# Side-chain swaps in a minibinder against a DUF3768 protein

The target is a bacterial DUF3768 domain-containing protein.

Target sequence: MDAIMNDVKVQRIALLNDAFRKSGFGVVLTCGVQSVHDLQVLLKAVREFNSFDENNDPYGERDFGRINWFGDKVFWKIDYYNRSMDAWEDPLSPNCQRVLTVMLADEY

Starting binder sequence: RLRERLEAVLARAKQLRAEAEAAYDAGNGDEFTETMPVNLSDDGKDESLTTYLYFDLEGVTREEAEAWFDMIERLIASFIRRAPQ

Backbone model:
Amino acid sequence: MDAIMNDVKVQRIALLNDAFRKSGFGVVLTCGVQSVHDLQVLLKAVREFNSFDENNDPYGERDFGRINWFGDKVFWKIDYYNRSMDAWEDPLSPNCQRVLTVMLADEY
Amino acid sequence: RLRERLEAVLARAKQLRAEAEAAYDAGNGDEFTETMPVNLSDDGKDESLTTYLYFDLEGVTREEAEAWFDMIERLIASFIRRAPQ
Repeated sequence: MDAIMNDVKVQRIALLNDAFRKSGFGVVLTCGVQSVHDLQVLLKAVREFNSFDENNDPYGERDFGRINWFGDKVFWKIDYYNRSMDAWEDPLSPNCQRVLTVMLADEY
Repeated sequence: RLRERLEAVLARAKQLRAEAEAAYDAGNGDEFTETMPVNLSDDGKDESLTTYLYFDLEGVTREEAEAWFDMIERLIASFIRRAPQ
């Protein structure tokens, strides 16, 4: 019973993370990502990312991914902040603010 | 100084918000794309400490854009609160 409820919570988190990432309207970029080939097409690939497996998404939250992009190793991640933007917040809280960051692997 | 630069960044965020609002008023919100650099180094010279806030409003409602700009202003305000002096 507890494992079933935890699985339901993870599925809700994954749904919220997918919806947030696919909206695509606001992202944080690191310095190195500014220099990649065709940044706008990369950001579309991040929005459309669906290559999750147990190696890269072991908890099933769909909050991190890796993209090989014209020789660059690109990571994206979703972080959960409170409304003041200064501390972690529960991803199921109505006060959670998600932030999508795109970075190079060596900036992670 | 970092605090003064962050206050200028906040002012630029408010200006971008106004530009986005004007784009929605004109029916051109879908064409709004902007990048705003935020350098967090003490003297402004370490480019590795630059974060870029990227905005692409294609397919985004006015209400969603307003929520995003509200969050961005809160984020910059948190940086200002944590800056020395």

All structures and outcomes are computed, not measured: each effect reflects how a structure prediction model rates the interface.

## Design 1: W68G

Replacing Trp68 in the binder's second helix with glycine raises predicted affinity. The tryptophan lies against target Phe20, Phe25 and Gly26, whereas glycine only grazes Phe25, and binder Met71 now reaches target Gly26. The bulky indole may have been holding the helix away from this surface. This design becomes the incumbent, the best so far and the basis for further swaps.

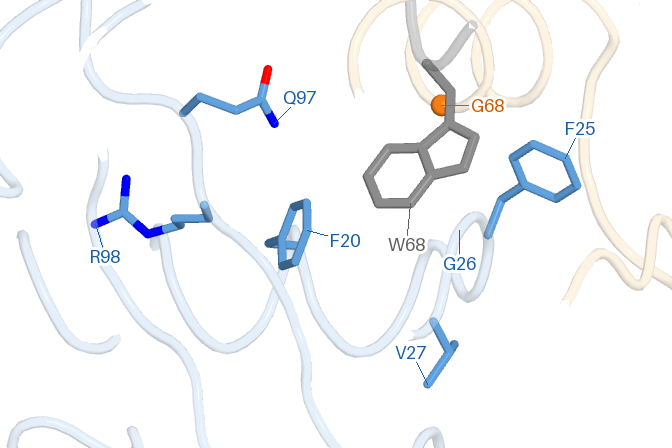
W68G beside target Phe20, Phe25 and Gly26, with the old side chain in gray, the new residue in orange and target residues in blue. These views use one predicted model apiece and draw its polar contacts as dashes; the description keeps to bonds found in a majority of the models.

## Design 2: Y54T and V60F

With Y54T in the second strand and V60F in the following loop, predicted affinity falls steeply. In the incumbent, Tyr54 forms a backbone hydrogen bond with target Val27 and rests on Leu29 and Leu43, while binder Val60 touches target Phe25. The variant cannot be placed reliably. Threonine may cover too little surface, or phenylalanine may crowd the loop; neither swap is kept.

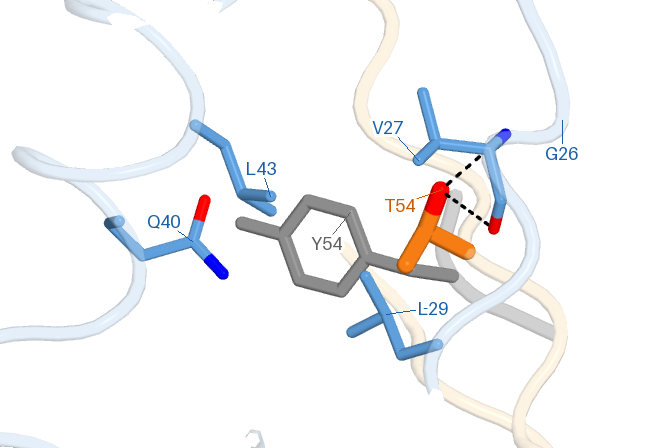
Y54T with target Val27, Leu29, Gln40 and Leu43.

## Design 3: L75A

Shortening Leu75 in the second helix to alanine causes a large fall in predicted affinity. The leucine sits against target Met85, and without it the model finds no convincing arrangement of the complex. Alanine is probably too short to maintain this hydrophobic contact, so Leu75 stays.

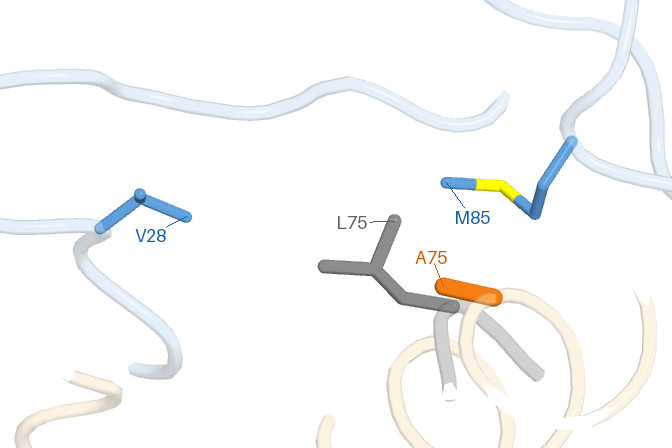
L75A near target Val28 and Met85.

## Design 4: R81T

Predicted affinity falls when Arg81, late in the second helix, becomes threonine. Arginine donates a hydrogen bond to the backbone of target Ser84, while threonine makes no lasting contact. Its hydroxyl can also donate a hydrogen bond, but presumably cannot reach this target loop. The incumbent stands.

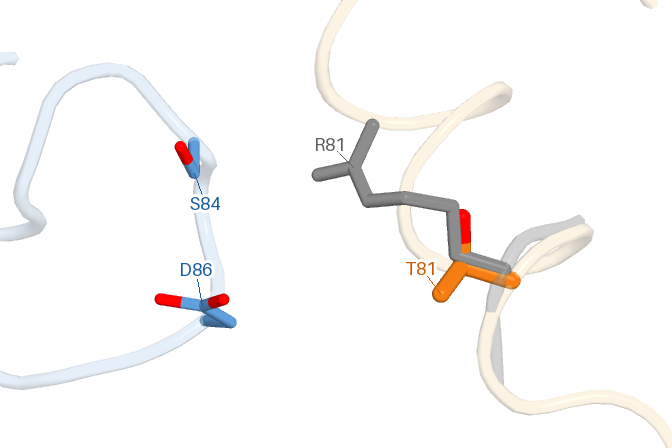
R81T near target Ser84 and Asp86.

## Design 5: E34A and S78A

Combining E34A in the first strand with S78A in the second helix lowers predicted affinity sharply. Position 34 has no stable target contact in either form, and both serine and alanine at 78 touch target Met85. Binder Met71 loses target Gly26, but the contacts do not explain so large a fall. Both swaps are dropped.

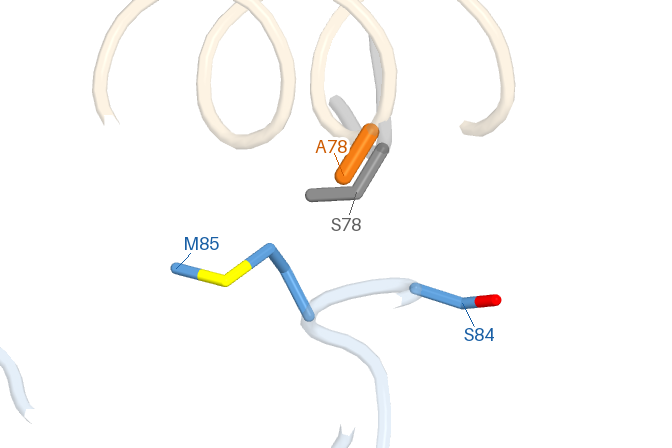
S78A beside target Ser84 and Met85.

## Design 6: T33L and L53I

With T33L in the first strand and L53I in the second, predicted affinity rises. Position 33 just brushes target Gln40 before and after, and position 53 goes from grazing target Val27 and Val28 to grazing only Val27. Binder Ile72 takes over from Met71 against target Gly26.

Isoleucine's branched side chain favors strand geometry and may steady the binding edge, although neither swap is tested alone. Both enter the incumbent.

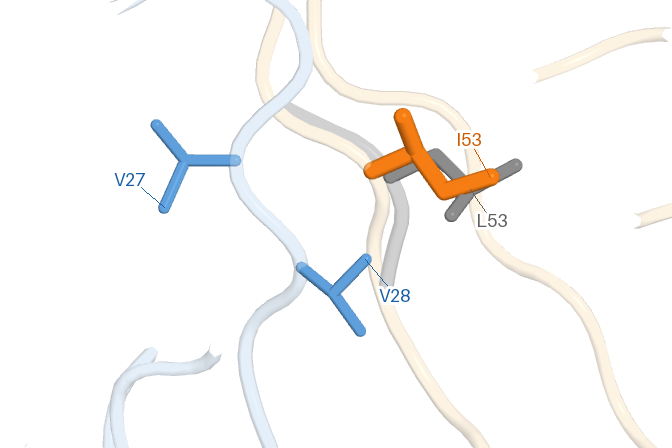
L53I alongside target Val27 and Val28.

## Design 7: M71L

The swap M71L in the second helix sends predicted affinity far down. Methionine contacts target Gln97, whereas leucine lies against target Met85 instead. Both side chains are hydrophobic and similar in size, so this site may need the reach and flexibility of an unbranched chain. Met71 is retained.

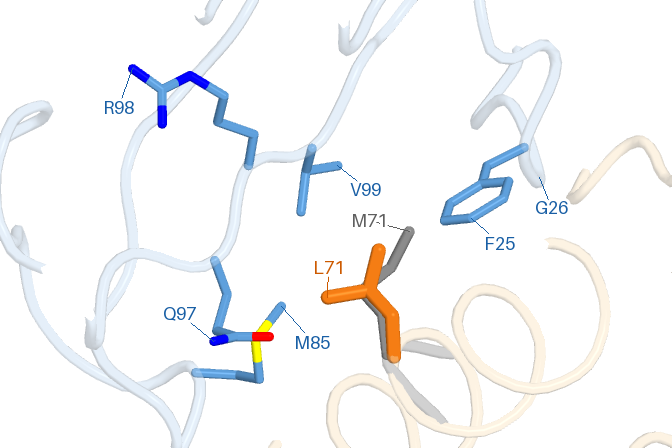
M71L among target Gly26, Met85, Gln97 and Val99.

## Design 8: I53Q

Glutamine in place of Ile53 makes predicted affinity fall heavily. Isoleucine only skims target Val27, and glutamine only skims Phe25 through Val27, yet the binder shifts. Its Tyr52 and Tyr54 lose their backbone hydrogen bonds to target Leu29 and Val27.

New contacts, including a salt bridge from binder Asp56 to target Arg47, do not compensate. A hydrophobic residue at 53 seems to hold the strand in position for pairing, and Ile53 stays.

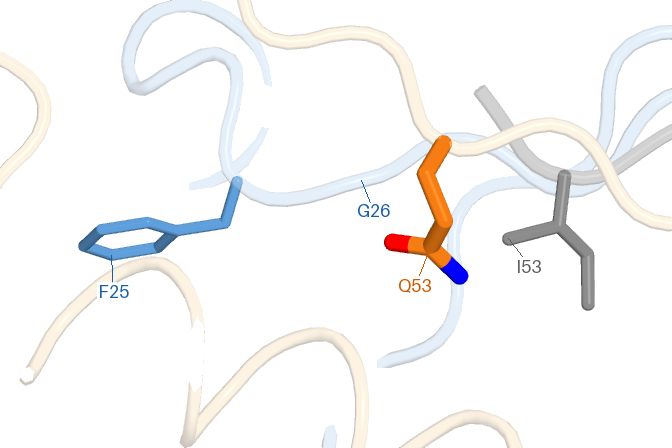
I53Q near target Phe25 and Gly26, with the old binder superimposed on the new pose.

## Design 9: L57F

Enlarging loop residue Leu57 to phenylalanine lowers predicted affinity. Either side chain touches target Phe25, but after the swap binder Phe55, Val60 and Phe69 all lose contact with that ring. A backbone hydrogen bond does appear between binder Thr50 and target Cys31. The larger residue probably displaces its neighbors, and the incumbent is unchanged.

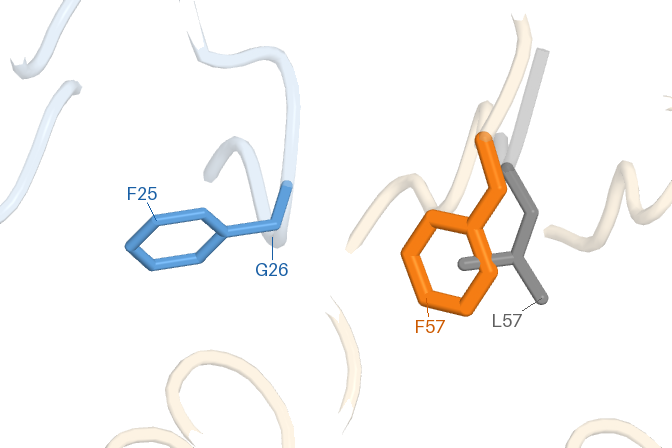
L57F next to target Phe25 and Gly26.

## Design 10: F55Y and M71K

Predicted affinity falls with F55Y in the second strand and M71K in the second helix. Tyr55 preserves the contact with target Phe25. Lys71 still meets target Gln97, adds Met85 and hydrogen-bonds to the Arg98 backbone. However, binder Glu58 loses its backbone hydrogen bond to target Arg47, and binder Ile72 trades target Gly26 for Phe25.

Partly burying a charge or a hydroxyl may cost more than the new contacts return. Neither swap is carried forward.

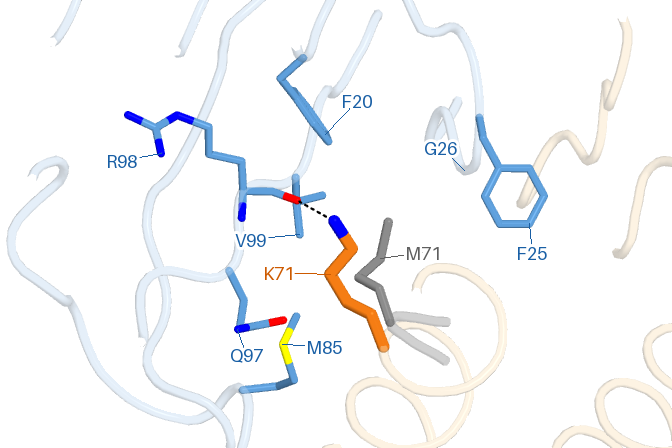
M71K with target Met85, Gln97 and Arg98.

## Design 11: L57A

Trimming Leu57 to alanine produces a large rise in predicted affinity. Alanine still touches target Phe25, and binder Phe32 now joins it there. Along the binder's strand, Ile53 settles against target Val28 and Tyr54 gains a backbone hydrogen bond to target Gly26.

Alanine thus outranks leucine, which outranks phenylalanine. That order suggests that a small residue at 57 lets the surrounding surfaces close together. L57A joins the incumbent.

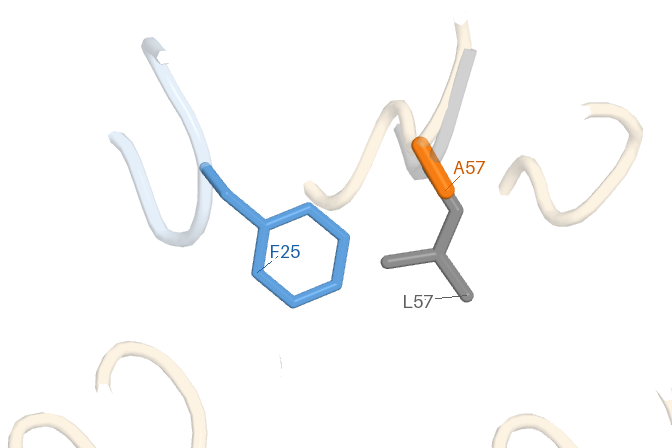
L57A next to target Phe25.

## Design 12: Y54H and I72A

Together, Y54H and I72A leave predicted affinity about level. His54 keeps the backbone bonds to target Gly26 and Val27 and the contacts with Leu29 and Leu43, and hydrogen-bonds to Gln40. Ala72, in the second helix, no longer reaches target Gly26. Elsewhere, gains and losses may balance: binder Arg74 gains target Met85, for example, while binder Ile53 loses target Val28. The incumbent remains.

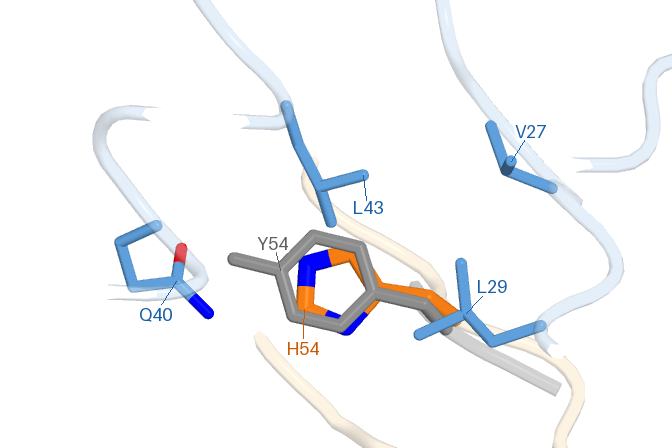
Y54H among target Val27, Leu29, Gln40 and Leu43.

## Design 13: E64K and R82K

Placing lysines at both ends of the second helix, E64K and R82K, lowers predicted affinity greatly. Position 64 stays at the fringe of target Ser23 and Phe25, while position 82 exchanges a glancing contact with target Met85 for a closer one with Asp86.

Despite some gains elsewhere, the contacts that binder Phe32, Ile53 and Tyr54 acquired with L57A disappear. The charge reversal at 64 might disturb that fit, but its effect is not isolated. The pair is set aside.

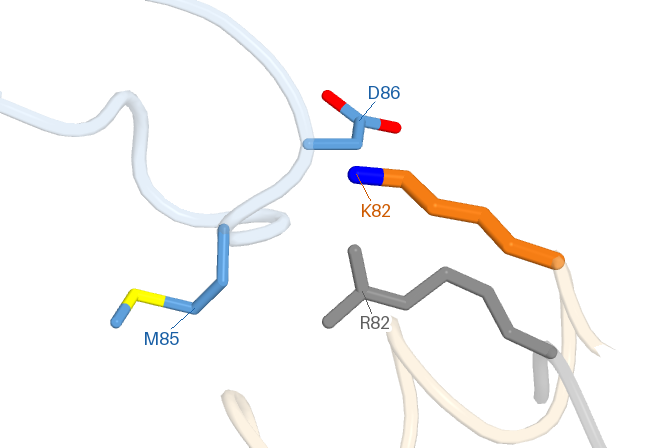
R82K near target Met85 and Asp86.

## Design 14: E58A and I72A

Predicted affinity hardly moves when the loop swap E58A accompanies I72A. Ala58 gives up the salt bridge to target Lys44 but keeps its backbone hydrogen bond to target Arg47. Ala72 again loses target Gly26. Neither original side chain appears essential, perhaps because exposed salt bridges often yield little in water and other residues also cover Gly26. The incumbent holds.

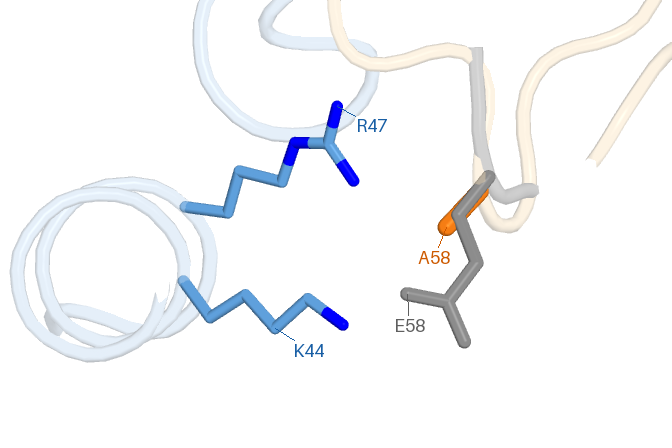
E58A with target Lys44 and Arg47.

## Design 15: Y54D

Swapping Tyr54 for aspartate brings a steep fall in predicted affinity. Asp54 retains the backbone bond to target Val27 and contact with Leu43, but loses Gly26, Leu29 and Gln40. The binder shifts, and its Phe32 and Ile53 lose their packing too. A short, charged side chain seems poorly suited to this leucine-lined patch, and the swap is rejected.

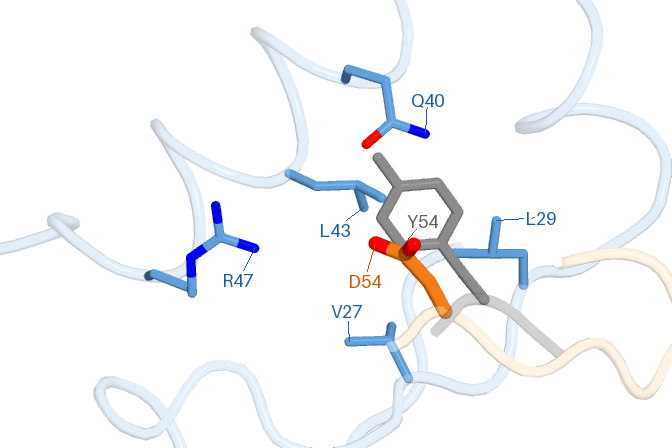
Y54D among target Val27, Leu29, Gln40, Leu43 and Arg47.

## Design 16: Y54H

On its own, Y54H leaves predicted affinity essentially unchanged. Histidine again preserves the backbone pairing and the contacts with target Leu29 and Leu43, while hydrogen-bonding to Gln40. Set beside the aspartate and threonine designs, this suggests that a flat aromatic ring is the useful feature. The incumbent keeps Tyr54.

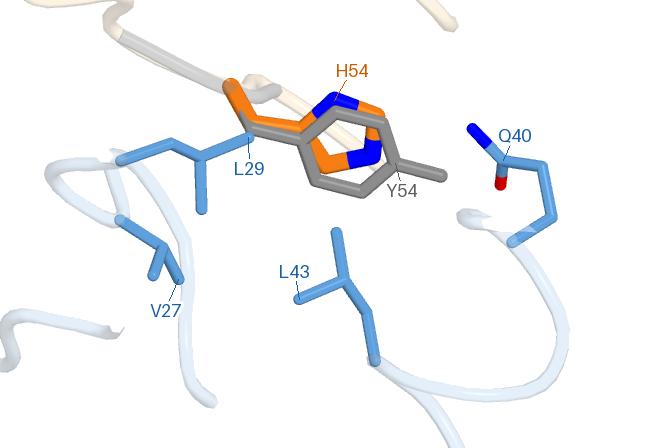
Y54H beside target Val27, Leu29, Gln40 and Leu43.

## Design 17: F55M and E58A

Pairing F55M with E58A gives about the same predicted affinity. Methionine maintains the contact with target Phe25, though not with Gly26, and Ala58 again loses the salt bridge to target Lys44 while keeping its backbone bond. Position 55 apparently accepts a flexible hydrophobic chain in place of a ring. Neither swap is adopted.

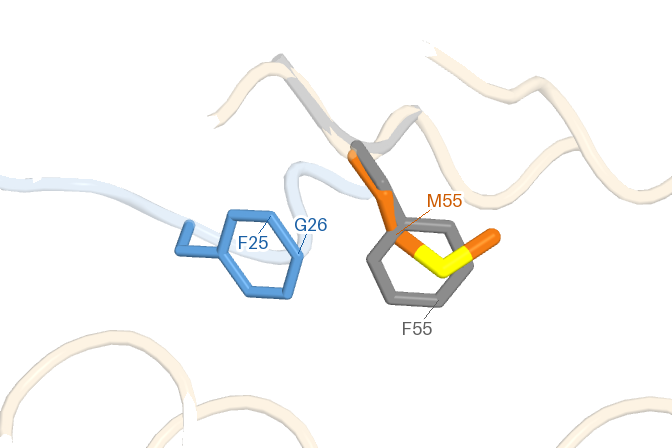
F55M beside target Phe25 and Gly26.

## Design 18: D56L and R74S

With D56L in the second strand and R74S in the second helix, predicted affinity falls sharply. In the incumbent, Asp56 hydrogen-bonds to target Gln40 and, through its backbone, to Arg47. Binder Arg74 hydrogen-bonds to target Gln97 and the Arg83 backbone.

The variant has no dependable modelled pose. Losing either set of polar contacts could be responsible, and both original residues stay.

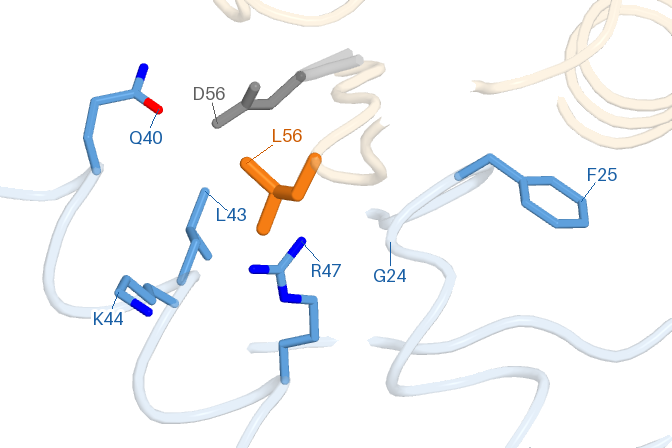
D56L near target Phe25, Gln40, Lys44 and Arg47.

## Design 19: Y52S and R74L

Predicted affinity holds roughly steady with Y52S in the second strand and R74L. Ser52 keeps the backbone bond to target Leu29 and replaces tyrosine's packing against Leu29, Cys31 and Gln34 with a hydrogen bond to Gln34. Leu74 loses arginine's hydrogen bonds but lies against target Arg83, Met85 and Gln97.

Leucine also removes a positive charge close to target Arg83, which may help offset the losses. The incumbent is retained.

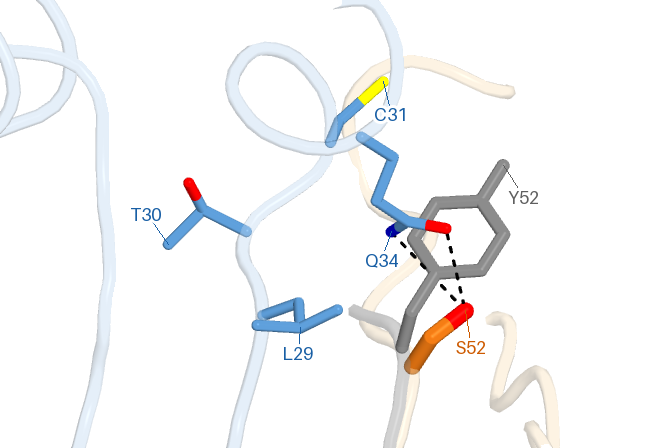
Y52S alongside target Leu29, Thr30, Cys31 and Gln34.

## The best design and what the target wants

Design 11 is the best overall. It carries T33L, L53I, L57A and W68G, and its predicted affinity is far above that of the start.

Final binder sequence: RLRERLEAVLARAKQLRAEAEAAYDAGNGDEFLETMPVNLSDDGKDESLTTYIYFDAEGVTREEAEAGFDMIERLIASFIRRAPQ

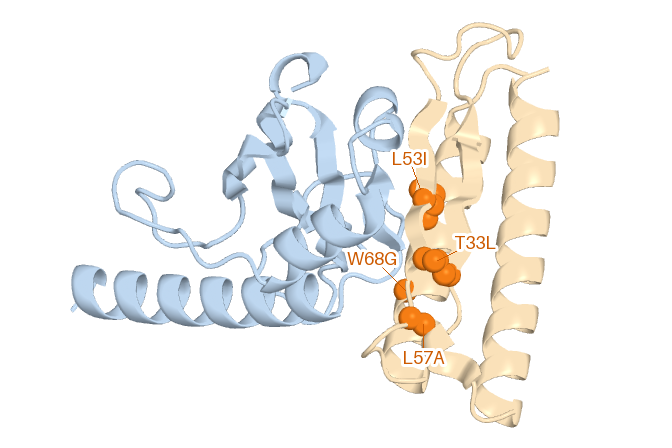
The final complex, with the target in pale blue, the binder in pale orange and the side chains that differ from the start as orange spheres.

The predictions favor a binder strand whose backbone, at positions 50, 52 and 54, pairs with the target from Gly26 to Cys31. They prefer a hydrophobic residue at 53 and a ring, tyrosine or histidine, at 54. Glutamine at 53 and aspartate at 54 each shift the pose at a large predicted cost.

Around target Phe25, the predictions favor a shared hydrophobic cradle, formed by binder positions 32, 55, 57, 60, 65 and 69. Bulk is best avoided at 57 and nearby 68, where alanine and glycine outperform larger residues.

Along the binder's second helix, they favor Met71 against target Gln97, Leu75 against target Met85 and Arg81 reaching the backbone of target Ser84. Branching at 71 or shortening at 75 or 81 lowers predicted affinity.

The binder side chains at 52, 55, 58, 72 and 74 show some latitude in the combinations tried. The pairs Y54T with V60F, E34A with S78A, F55Y with M71K, E64K with R82K, and D56L with R74S are all disfavored, although the predictions do not establish which member of each carries the cost.